Computed substitutions in an antibody Fv against a Rieske (2Fe-2S) protein

The target is a Rieske (2Fe-2S) protein from Phycisphaerae: MAWTSLCELNELNEGEGKYVEIGGFKLALFLHQGAVYTMDNYCPHAGGNLAAGWVHEGCAVCPWHAWPFRLDNGELRDSPGCKVTTYKTRVFKMEGKPELVQAELPMY

Starting antibody Fv, with each chain numbered sequentially from its own first residue: VH: EVQLQESGPSLVKPSQTLSLTCSVTGDSSKYNLWSWIRKFPGNKLEYMGYILNSGSTYYHPSLKSRISITRDTSKNQYYLQLNSVTTEDTATYYCARKALHYWGQGTSVTVSS VL: DIVLTQSPATLSVTPGDSVSLSCRASQSIYEFLHWYQQKSHESPRLLIKYASTLESGIPSRFSGSGSGTDFTLSINSVETEDFGMYFCQQQKGRLATFGGGTKLEIK

Backbone model:
């Protein structure tokens, strides 16, 4: 597991998703109430692009059928047996430099 | 099977407000997203925006000062309102349930004095 | 806005021919490109999702390829029911944009 820089924090907008590809990972990033969340991009329902979705009531909402996956654990709100993998996420701050969004990803 | 039908005036004068209705029958999931798309003369398509069952909306940035998408849940109807139209708003207007699967037949609107 | 450019604008063929339709994006849209067919007086019909995944119920003579900025829809052995308009659509984010279309017509 290693902290990997995904984007600058200023590239994210509140309640919107952003798609990032890095190291073979296809990820959806969300900014919600000052916190950043990272999950696998593809909705397990029909393969929808979660990064094209939005945040509603603490969930990433898939744009295809509006399925809501909890930002904190990736579980479908109304059906906990359906889940998207999430990753530990942080904002990395250095004086005088743009803040970076980082996620803890497997080494490969 | 979901069926979508657009209705409204076929002729609107410049500077007026264009108002269209999308009537939906069949399957209506609580997680649905309802879109409006228009097709200009010459086959150019423009995604105008959407409304969710929750009432939340998203609008094309170039339209957001003029567009309103609303819903009447008691009638299972979705509405497009476009203010201050010009001849450049002449198009066939479609409603769609999520952009990929279910489109209405379209309704032709001409903006002319 | 992400601009999608389709070519050619019109493609005239005889049934049985194999054809390729092009869609080019103004910036990378990864694999987030979809293909639709629209025949006269019909609603648009999804053919290919995410550049290359065939939608359920679509004949296997249709296929898609590409990623990033250059995408192709291929029809192997065109049938008479295939004539009509074809357009690509991207949704990398919340704003969808469409190509200008290719008309597939009988020679």
């Amino acid at each position: 597991m290693a902290w990997t820089s995904l984007c600058e924090l200023n590239e994210l907008n509140e309640g919107e998703g952003k798609y990032v590809e890095i190291g073979g990972f296809k990820l959806a990033l969300f900014l919600h109430q000052g916190a950043v969340y990272t999950m696998d991009n593809y909705c397990p329902h029909a393969g929808g692009n979660l990064a094209a979705g939005w945040v509603h009531e603490g969930c990433a909402v898939c744009p295809w059928h509006a399925w809501p996956f909890r930002l904190d654990n990736g579980e479908l709100r109304d059906s906990p047996g359906c889940k998207v993998t999430t990753y530990k996420t942080r904002v990395f701050k250095m004086e005088g430099k743009p803040e970076l969004v980082q996620a803890e990803l497997p080494m490969y | 099977e979901v069926q979508l039908q657009e209705s409204g005036p076929s002729l609107v004068k410049p500077s007026q407000t264009l108002s269209l209705t999308c009537s939906v029958t069949g399957d209506s999931s609580k997680y649905n997203l309802w879109s409006w798309i228009r097709k200009f003369p010459g086959n150019k398509l423009e995604y105008m925006g959407y409304i969710l069952n929750s009432g939340s909306t998203y609008y094309h940035p170039s339209l957001k000062s003029r567009i309103s998408i609303t819903r009447d849940t008691s009638k299972n109807q979705y509405y497009l309102q476009l203010n201050s139209v010009t001849t450049e708003d002449t198009a066939t207007y479609y409603c769609a349930r999520k952009a990929l699967h279910y489109w209405g037949q379209g309704t032709s609107v001409t903006v002319s004095s | 806005d992400i601009v999608l450019t389709q070519s050619p604008a019109t493609l005239s063929v005889t049934p049985g021919d194999s054809v390729s339709l092009s869609c080019r994006a103004s910036q990378s849209i990864y694999e987030f490109l979809h293909w639709y067919q629209q025949k006269s007086h019909e609603s648009p019909r999804l053919l290919i999702k995410y550049a290359s995944t065939l939608e359920s119920g679509i004949p296997s003579r249709f296929s898609g390829s590409g990623s990033g900025t250059d995408f192709t829809l291929s029809i192997n052995s065109v049938e008479t029911e295939d004539f009509g308009m074809y357009f690509c659509q991207q949704q990398k984010g919340r704003l969808a944009t469409f190509g200008g279309g290719t008309k597939l017509e009988i020679k």

Every structure and every binding outcome described here was computed, not measured.

1. The first mutant carried the light-chain substitution F32L, in CDR-L1, and was compared with the starting design, which served as the first reference. It is predicted to bind much more weakly, so F32 was kept. In the reference, light-chain F32 lay against Y19, Y42 and N49 of the target, two of them aromatic residues. For the leucine version the model did not settle on a reliable placement, so its contacts cannot be read. Leucine is greasy but smaller and not aromatic, which may make it a poor partner for the two target tyrosines.

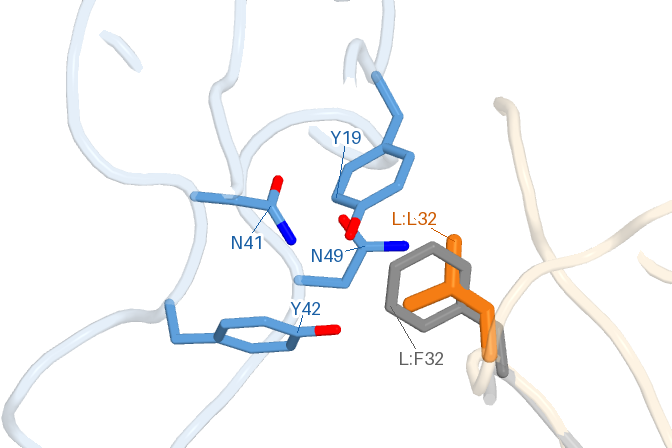
Light-chain F32L beside target residues Y19, N41, Y42 and N49, with the old side chain in gray, the new one in orange and the target in blue. Only one of the repeated predictions is pictured each time, with dashes for its possible hydrogen bonds; the discussion ignores those that don't recur across predictions.

2. The next mutant had light-chain R94K, in CDR-L3. It scores below the reference, and R94 stayed. That arginine formed a salt bridge with target E16 and also lay against target W54. Lysine keeps the positive charge, yet its placement could not be modelled reliably. Charge alone therefore seems not to be enough here; arginine's broader, flat end group may matter for covering the tryptophan.

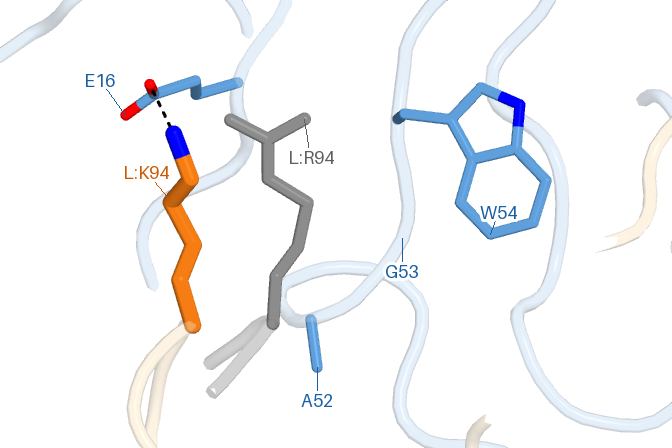
Light-chain R94K beside target residues E16, A52, G53 and W54.

3. Three substitutions came together in this mutant: heavy-chain Y31R in CDR-H1, heavy-chain A99P in CDR-H3 and light-chain Y50G in CDR-L2. The combination is predicted to bind better, and all three were carried into the new reference. The antibody shifted on the target. Heavy-chain Y31 had touched target A66 and P68 and hydrogen-bonded to D78; R31 instead lay against H56, V61 and P68, with a hydrogen bond from its backbone to W54. Heavy-chain A99 had no steady contact, whereas P99 rested on target P63 and W64. Light-chain Y50 had touched Y42, G47, G48 and W64 and hydrogen-bonded to the backbone of G47 and N49, nearly all of which disappeared with glycine. Contacts made by heavy-chain Y50 with W54 and K98 with H65 were also lost, as was the salt bridge from light-chain E31 to K26. With three changes and a moved pose, the gain cannot be assigned to any one of them.

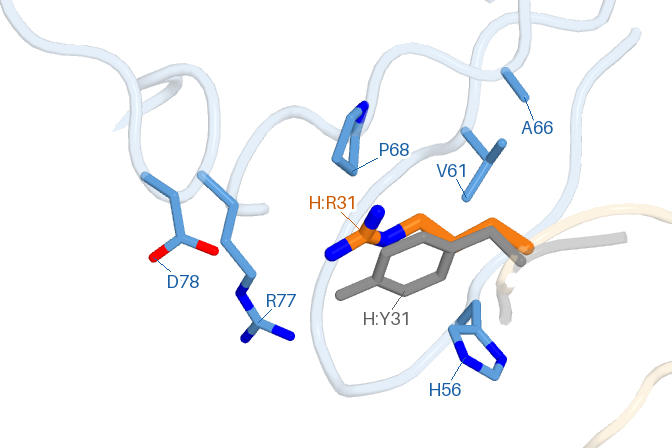
Heavy-chain Y31R, with the old binder laid onto the new pose, beside target residues H56, V61, A66, P68, R77 and D78.

4. Light-chain Y30I, in CDR-L1, was then placed on the new reference. This mutant is predicted to bind worse, and Y30 was retained. Both side chains lay against target Y19, so the contact was not lost outright. What changed was its character: isoleucine has neither the aromatic ring nor the polar hydroxyl of tyrosine, and an aromatic partner probably suits the target tyrosine better.

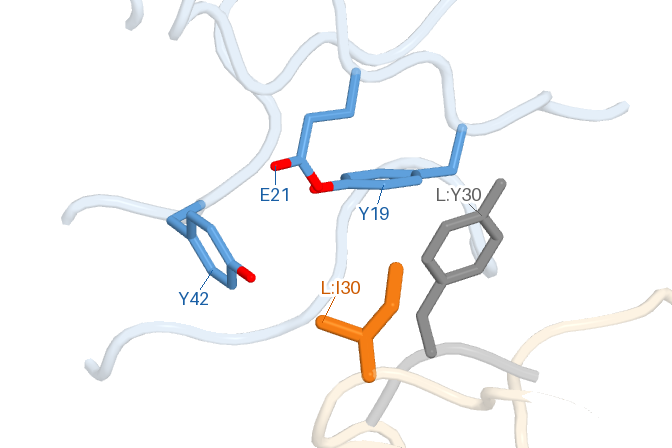
Light-chain Y30I beside target residues Y19, E21 and Y42.

5. Heavy-chain L52P, in CDR-H2, came next. It scores above the reference and was carried forward. Leucine and proline both lay against target W54, so the direct contact hardly explains the difference. The pose shifted again, however. Heavy-chain R31 gave up its backbone hydrogen bond to W54 and its contacts with H56 and V61, but reached W67, while heavy-chain L33 gained contact with P63 and H65. The smaller proline may have allowed this closer fit around L33, though the contacts do not prove it.

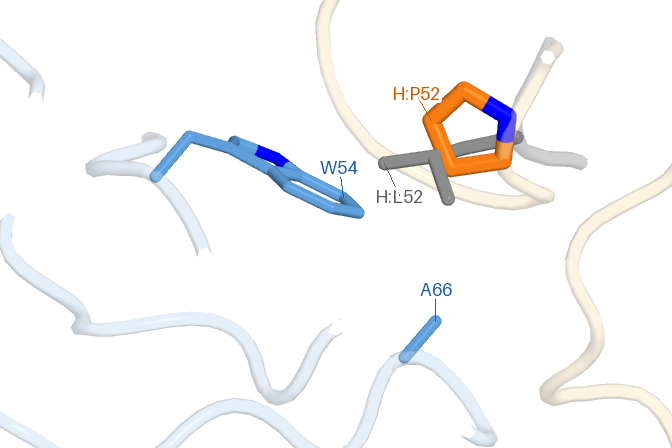
Heavy-chain L52P, with the old binder laid onto the new pose, beside target residues W54 and A66.

6. Light-chain G50Y, in CDR-L2, put back the tyrosine of the starting design. The mutant is predicted to bind more tightly than the reference, and Y50 was carried forward. Glycine had made no steady contact with the target. Tyrosine lay against Y42, G47, N49 and W64, and its side chain hydrogen-bonded to the backbone of G47 and N49. A large side chain that is both aromatic and polar plausibly suits this mix of aromatic residues and exposed backbone. The result also suggests that Y50G was not what helped in trial 3, although the pose had changed in between.

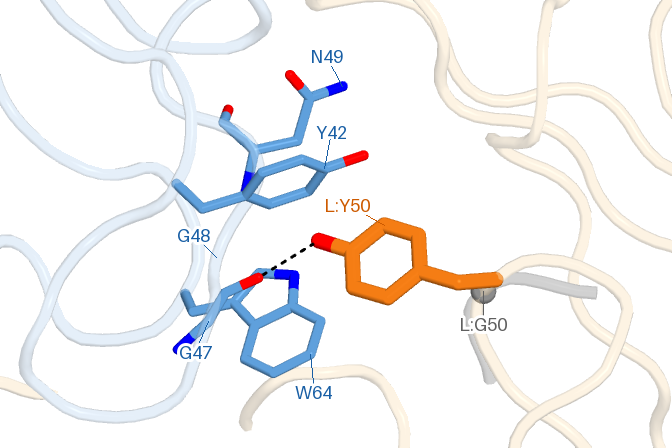
Light-chain G50Y beside target residues Y42, G47, G48, N49 and W64.

7. Light-chain F32H returned to the CDR-L1 position of trial 1. It is predicted to be strongly harmful, and F32 stayed. The phenylalanine still lay against target Y19, Y42 and N49, while the histidine mutant gave no placement that could be trusted. Histidine keeps an aromatic ring but is smaller and polar. Set beside F32L, this suggests that the position needs a ring and a greasy surface together, not just one of the two.

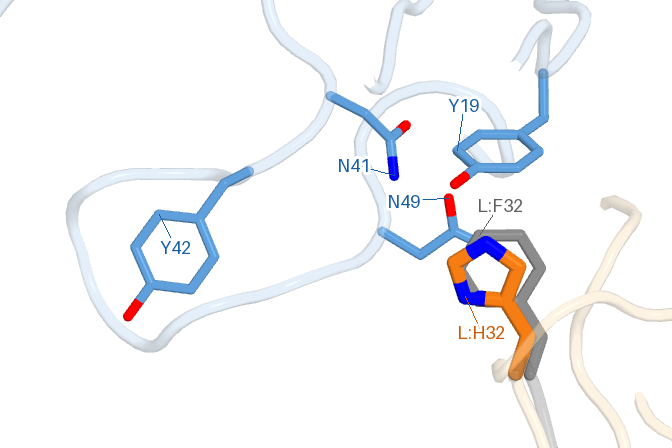
Light-chain F32H beside target residues Y19, N41, Y42 and N49.

8. Heavy-chain L33I, in CDR-H1, exchanged one greasy side chain for another of the same size. The mutant scores above the reference, and I33 was carried forward. Leucine had touched target W54 and P63; isoleucine kept both and added W64 and A66. Nearby, heavy-chain K98 gained a hydrogen bond from its side chain to the backbone of P63. Isoleucine's different branching probably fills this greasy patch more completely.

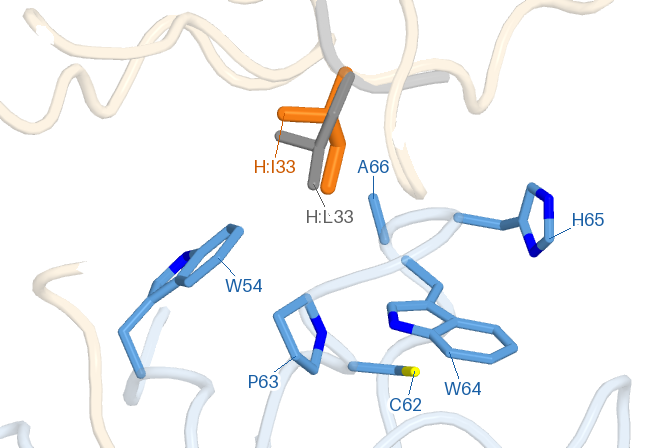
Heavy-chain L33I beside target residues W54, C62, P63, W64, H65 and A66.

9. Heavy-chain S54D, in CDR-H2, is predicted to be harmless: it scores about level with the reference, and S54 was kept. The serine made only slight contact with target H56. Aspartate lay more firmly against that histidine, and heavy-chain S56 picked up a contact with W54. An acid beside a histidine is reasonable chemistry, but the added contacts brought no predicted gain, perhaps because this spot lies at the margin of the interface.

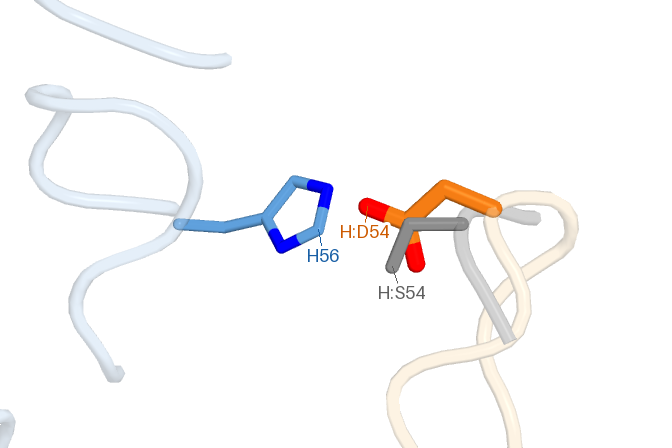
Heavy-chain S54D beside target residue H56.

10. This mutant combined heavy-chain I33F in CDR-H1, light-chain Y50R in CDR-L2 and light-chain R94I in CDR-L3. Together they are predicted to bind far worse, and none was kept. Heavy-chain F33 still touched target W54 and A66 but lost P63 and W64. Light-chain R50 kept Y42, W64 and the hydrogen bond to the backbone of G47, but lost N49. Light-chain I94 exchanged G53 and W54 for E16, where a greasy side chain sits beside an acid. The hydrogen bond from heavy-chain K98 to P63 also went. Several contacts appeared elsewhere, namely light-chain K49 with W64, Q91 with A52, and a backbone hydrogen bond from K92 to N49, without rescuing the prediction. The damage cannot be divided among the three substitutions.

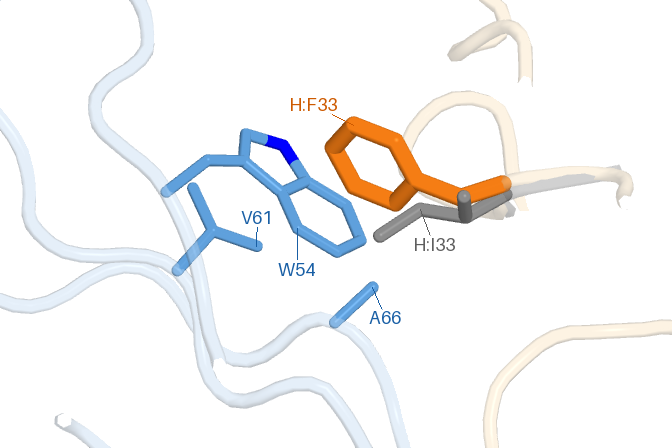
Heavy-chain I33F, with the old binder laid onto the new pose, beside target residues W54, V61 and A66.

11. Heavy-chain P52L, in CDR-H2, reversed the substitution of trial 5. It is predicted to bind more weakly than the reference, so P52 remained. Leucine touched target A66 as well as W54, more than proline did. In exchange, heavy-chain I33 lost W54, light-chain Y30 lost E21 and light-chain R94 lost G53. Proline was thus favored in both directions, and the likeliest reason is that the bulkier leucine disturbs its neighbors.

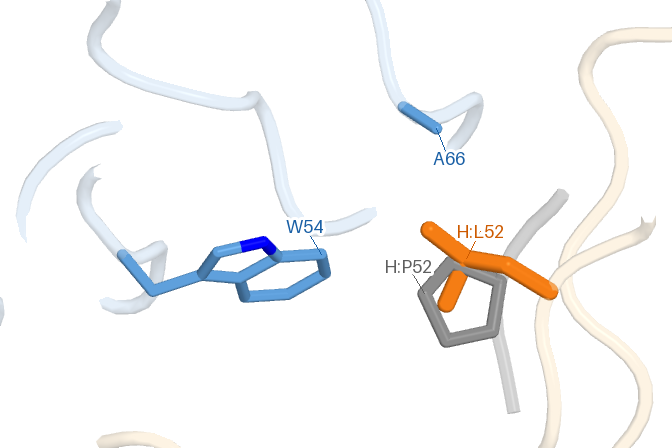
Heavy-chain P52L beside target residues W54 and A66.

12. Another triple mutant joined heavy-chain Y50H in CDR-H2 with light-chain K92R and R94G, both in CDR-L3. It scores far below the reference, and all three were dropped. Heavy-chain Y50 had lain against target W54, which the smaller histidine scarcely reached. Light-chain K92, previously in slight contact with N49, A51 and A52, became an arginine whose backbone hydrogen-bonded to N49. Light-chain R94 had covered G53 and W54; glycine, with no side chain, left only slight contact with A52. Contacts between heavy-chain K98 and P63 and between light-chain Y50 and N49 were lost too. Reduced cover over W54 is a plausible cause, but the separate effects are unknown.

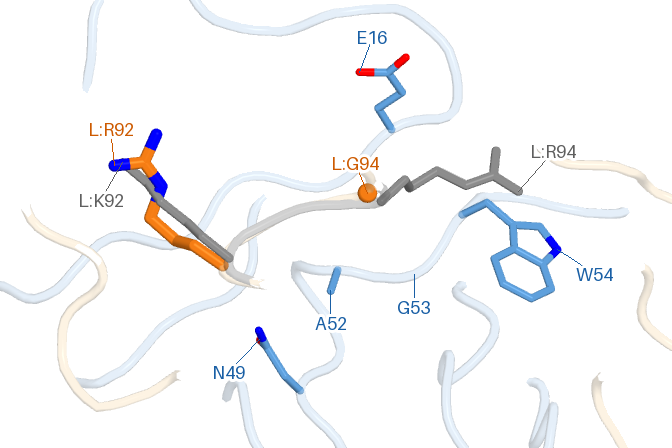
Light-chain K92R and R94G beside target residues E16, N49, A52, G53 and W54.

13. Heavy-chain I33E, in CDR-H1, is predicted to be very harmful, and I33 was kept. Isoleucine lay against W54, P63, W64 and A66 of the target. With glutamate the model found no dependable placement. A negative charge is probably poorly accommodated among these largely greasy residues.

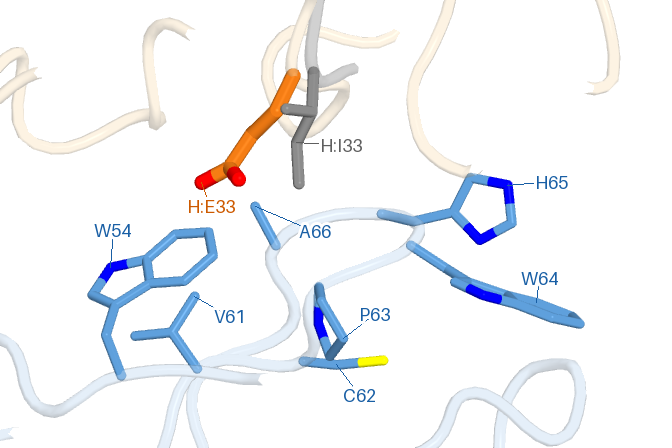
Heavy-chain I33E, laid onto the earlier design's pose, beside target residues W54, V61, C62, P63, W64, H65 and A66.

14. Light-chain F32L was tried again, now on the improved reference. It is predicted to bind worse, though not by the large margin seen in trial 1, and F32 stayed. This time the leucine could be placed: it kept target Y19 but lost Y42 and N49. Heavy-chain I33 lost W64, while heavy-chain K98 gained contact with P63 and light-chain E31 gained a hydrogen bond to Y19. The smaller, non-aromatic side chain probably covers too little of the surface that phenylalanine spans.

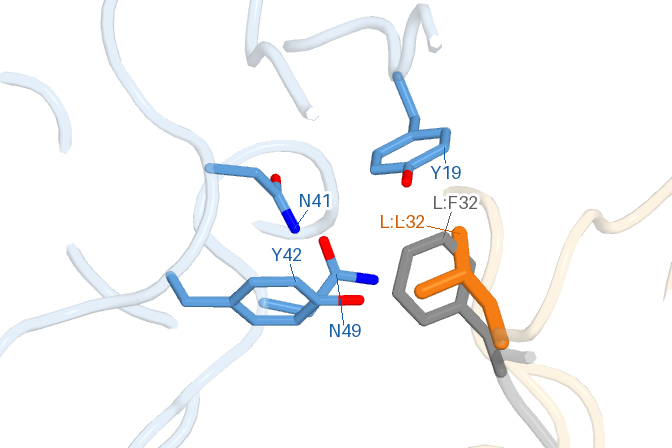
Light-chain F32L in the later reference, beside target residues Y19, N41, Y42 and N49.

15. Light-chain R94S, in CDR-L3, scores below the reference, and R94 was retained. Arginine's contacts with target G53 and W54 were replaced by a slight one with A52. Serine is probably too short to cover the tryptophan.

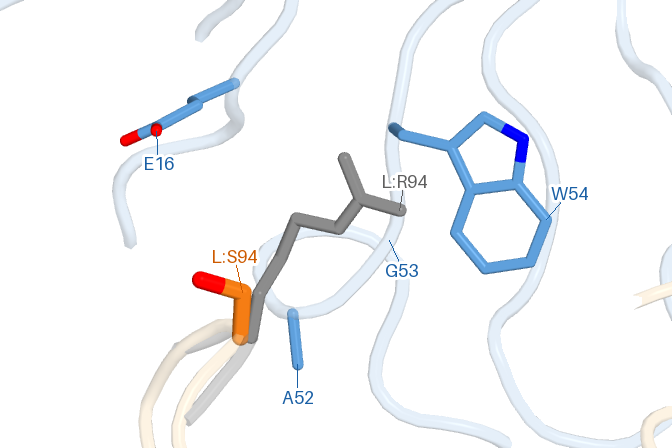
Light-chain R94S beside target residues E16, A52, G53 and W54.

16. Light-chain R94M, at the same position, is also predicted to be harmful, and R94 was kept once more. Methionine is long enough to keep W54, and it touched E16, but it lost G53. Being uncharged, it offers the acidic E16 little, so reach alone does not seem to replace arginine.

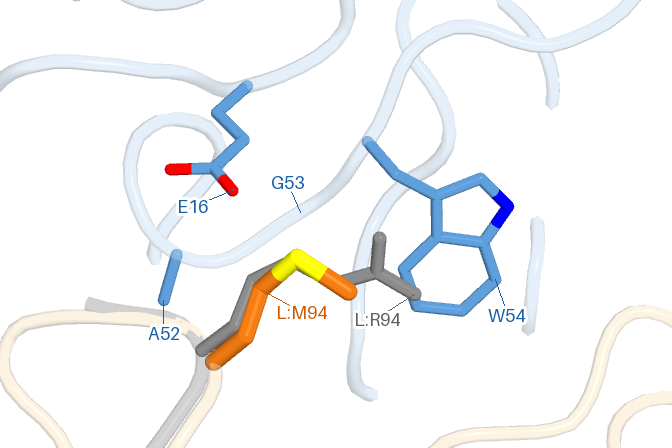
Light-chain R94M beside target residues E16, A52, G53 and W54.

The best design overall was therefore the mutant of trial 8. It differs from the start by heavy-chain Y31R, L33I, L52P and A99P, has the original light chain, and is predicted to bind far better than the starting design.

Final design: VH: EVQLQESGPSLVKPSQTLSLTCSVTGDSSKRNIWSWIRKFPGNKLEYMGYIPNSGSTYYHPSLKSRISITRDTSKNQYYLQLNSVTTEDTATYYCARKPLHYWGQGTSVTVSS VL: DIVLTQSPATLSVTPGDSVSLSCRASQSIYEFLHWYQQKSHESPRLLIKYASTLESGIPSRFSGSGSGTDFTLSINSVETEDFGMYFCQQQKGRLATFGGGTKLEIK

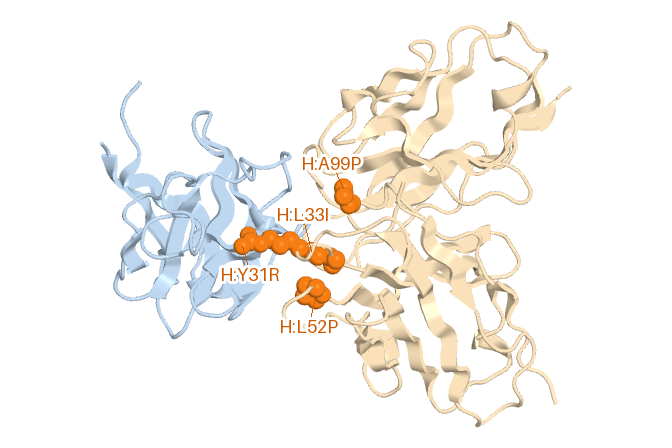
The whole final complex, with the target in pale blue, the binder in pale orange and the side chains that differ from the start as orange spheres.

The predictions favor a binder that covers two neighboring areas of this target. On the heavy-chain side, the patch around W54, P63, W64 and A66 favors a compact, greasy side chain at position 33: isoleucine scored above leucine, and glutamate was strongly disfavored. Phenylalanine there was seen only within a failed combination. Position 52 favors proline over leucine, a result found in both directions. R31 and P99 arrived together, so their separate value remains open, and tyrosine at heavy-chain position 50 is supported only by its contact with W54 and one failed combination.

On the light-chain side, the area around Y19, Y42, G47 and N49 favors aromatic residues. Position 32 calls for phenylalanine, with leucine and histidine both predicted to be worse. Position 30 favors tyrosine over isoleucine, and position 50 favors tyrosine over glycine, since it can pair ring contacts with hydrogen bonds to the target's backbone. Position 94 favors arginine, which combines reach, charge and cover over W54: lysine, serine and methionine each fell short alone, as did isoleucine and glycine in combinations.

What the predictions advise against is a charge buried in the greasy patch, or the loss of aromatic or arginine cover. They also caution against counting contacts as gains in themselves, because S54D and P52L both added some without improving the predicted binding.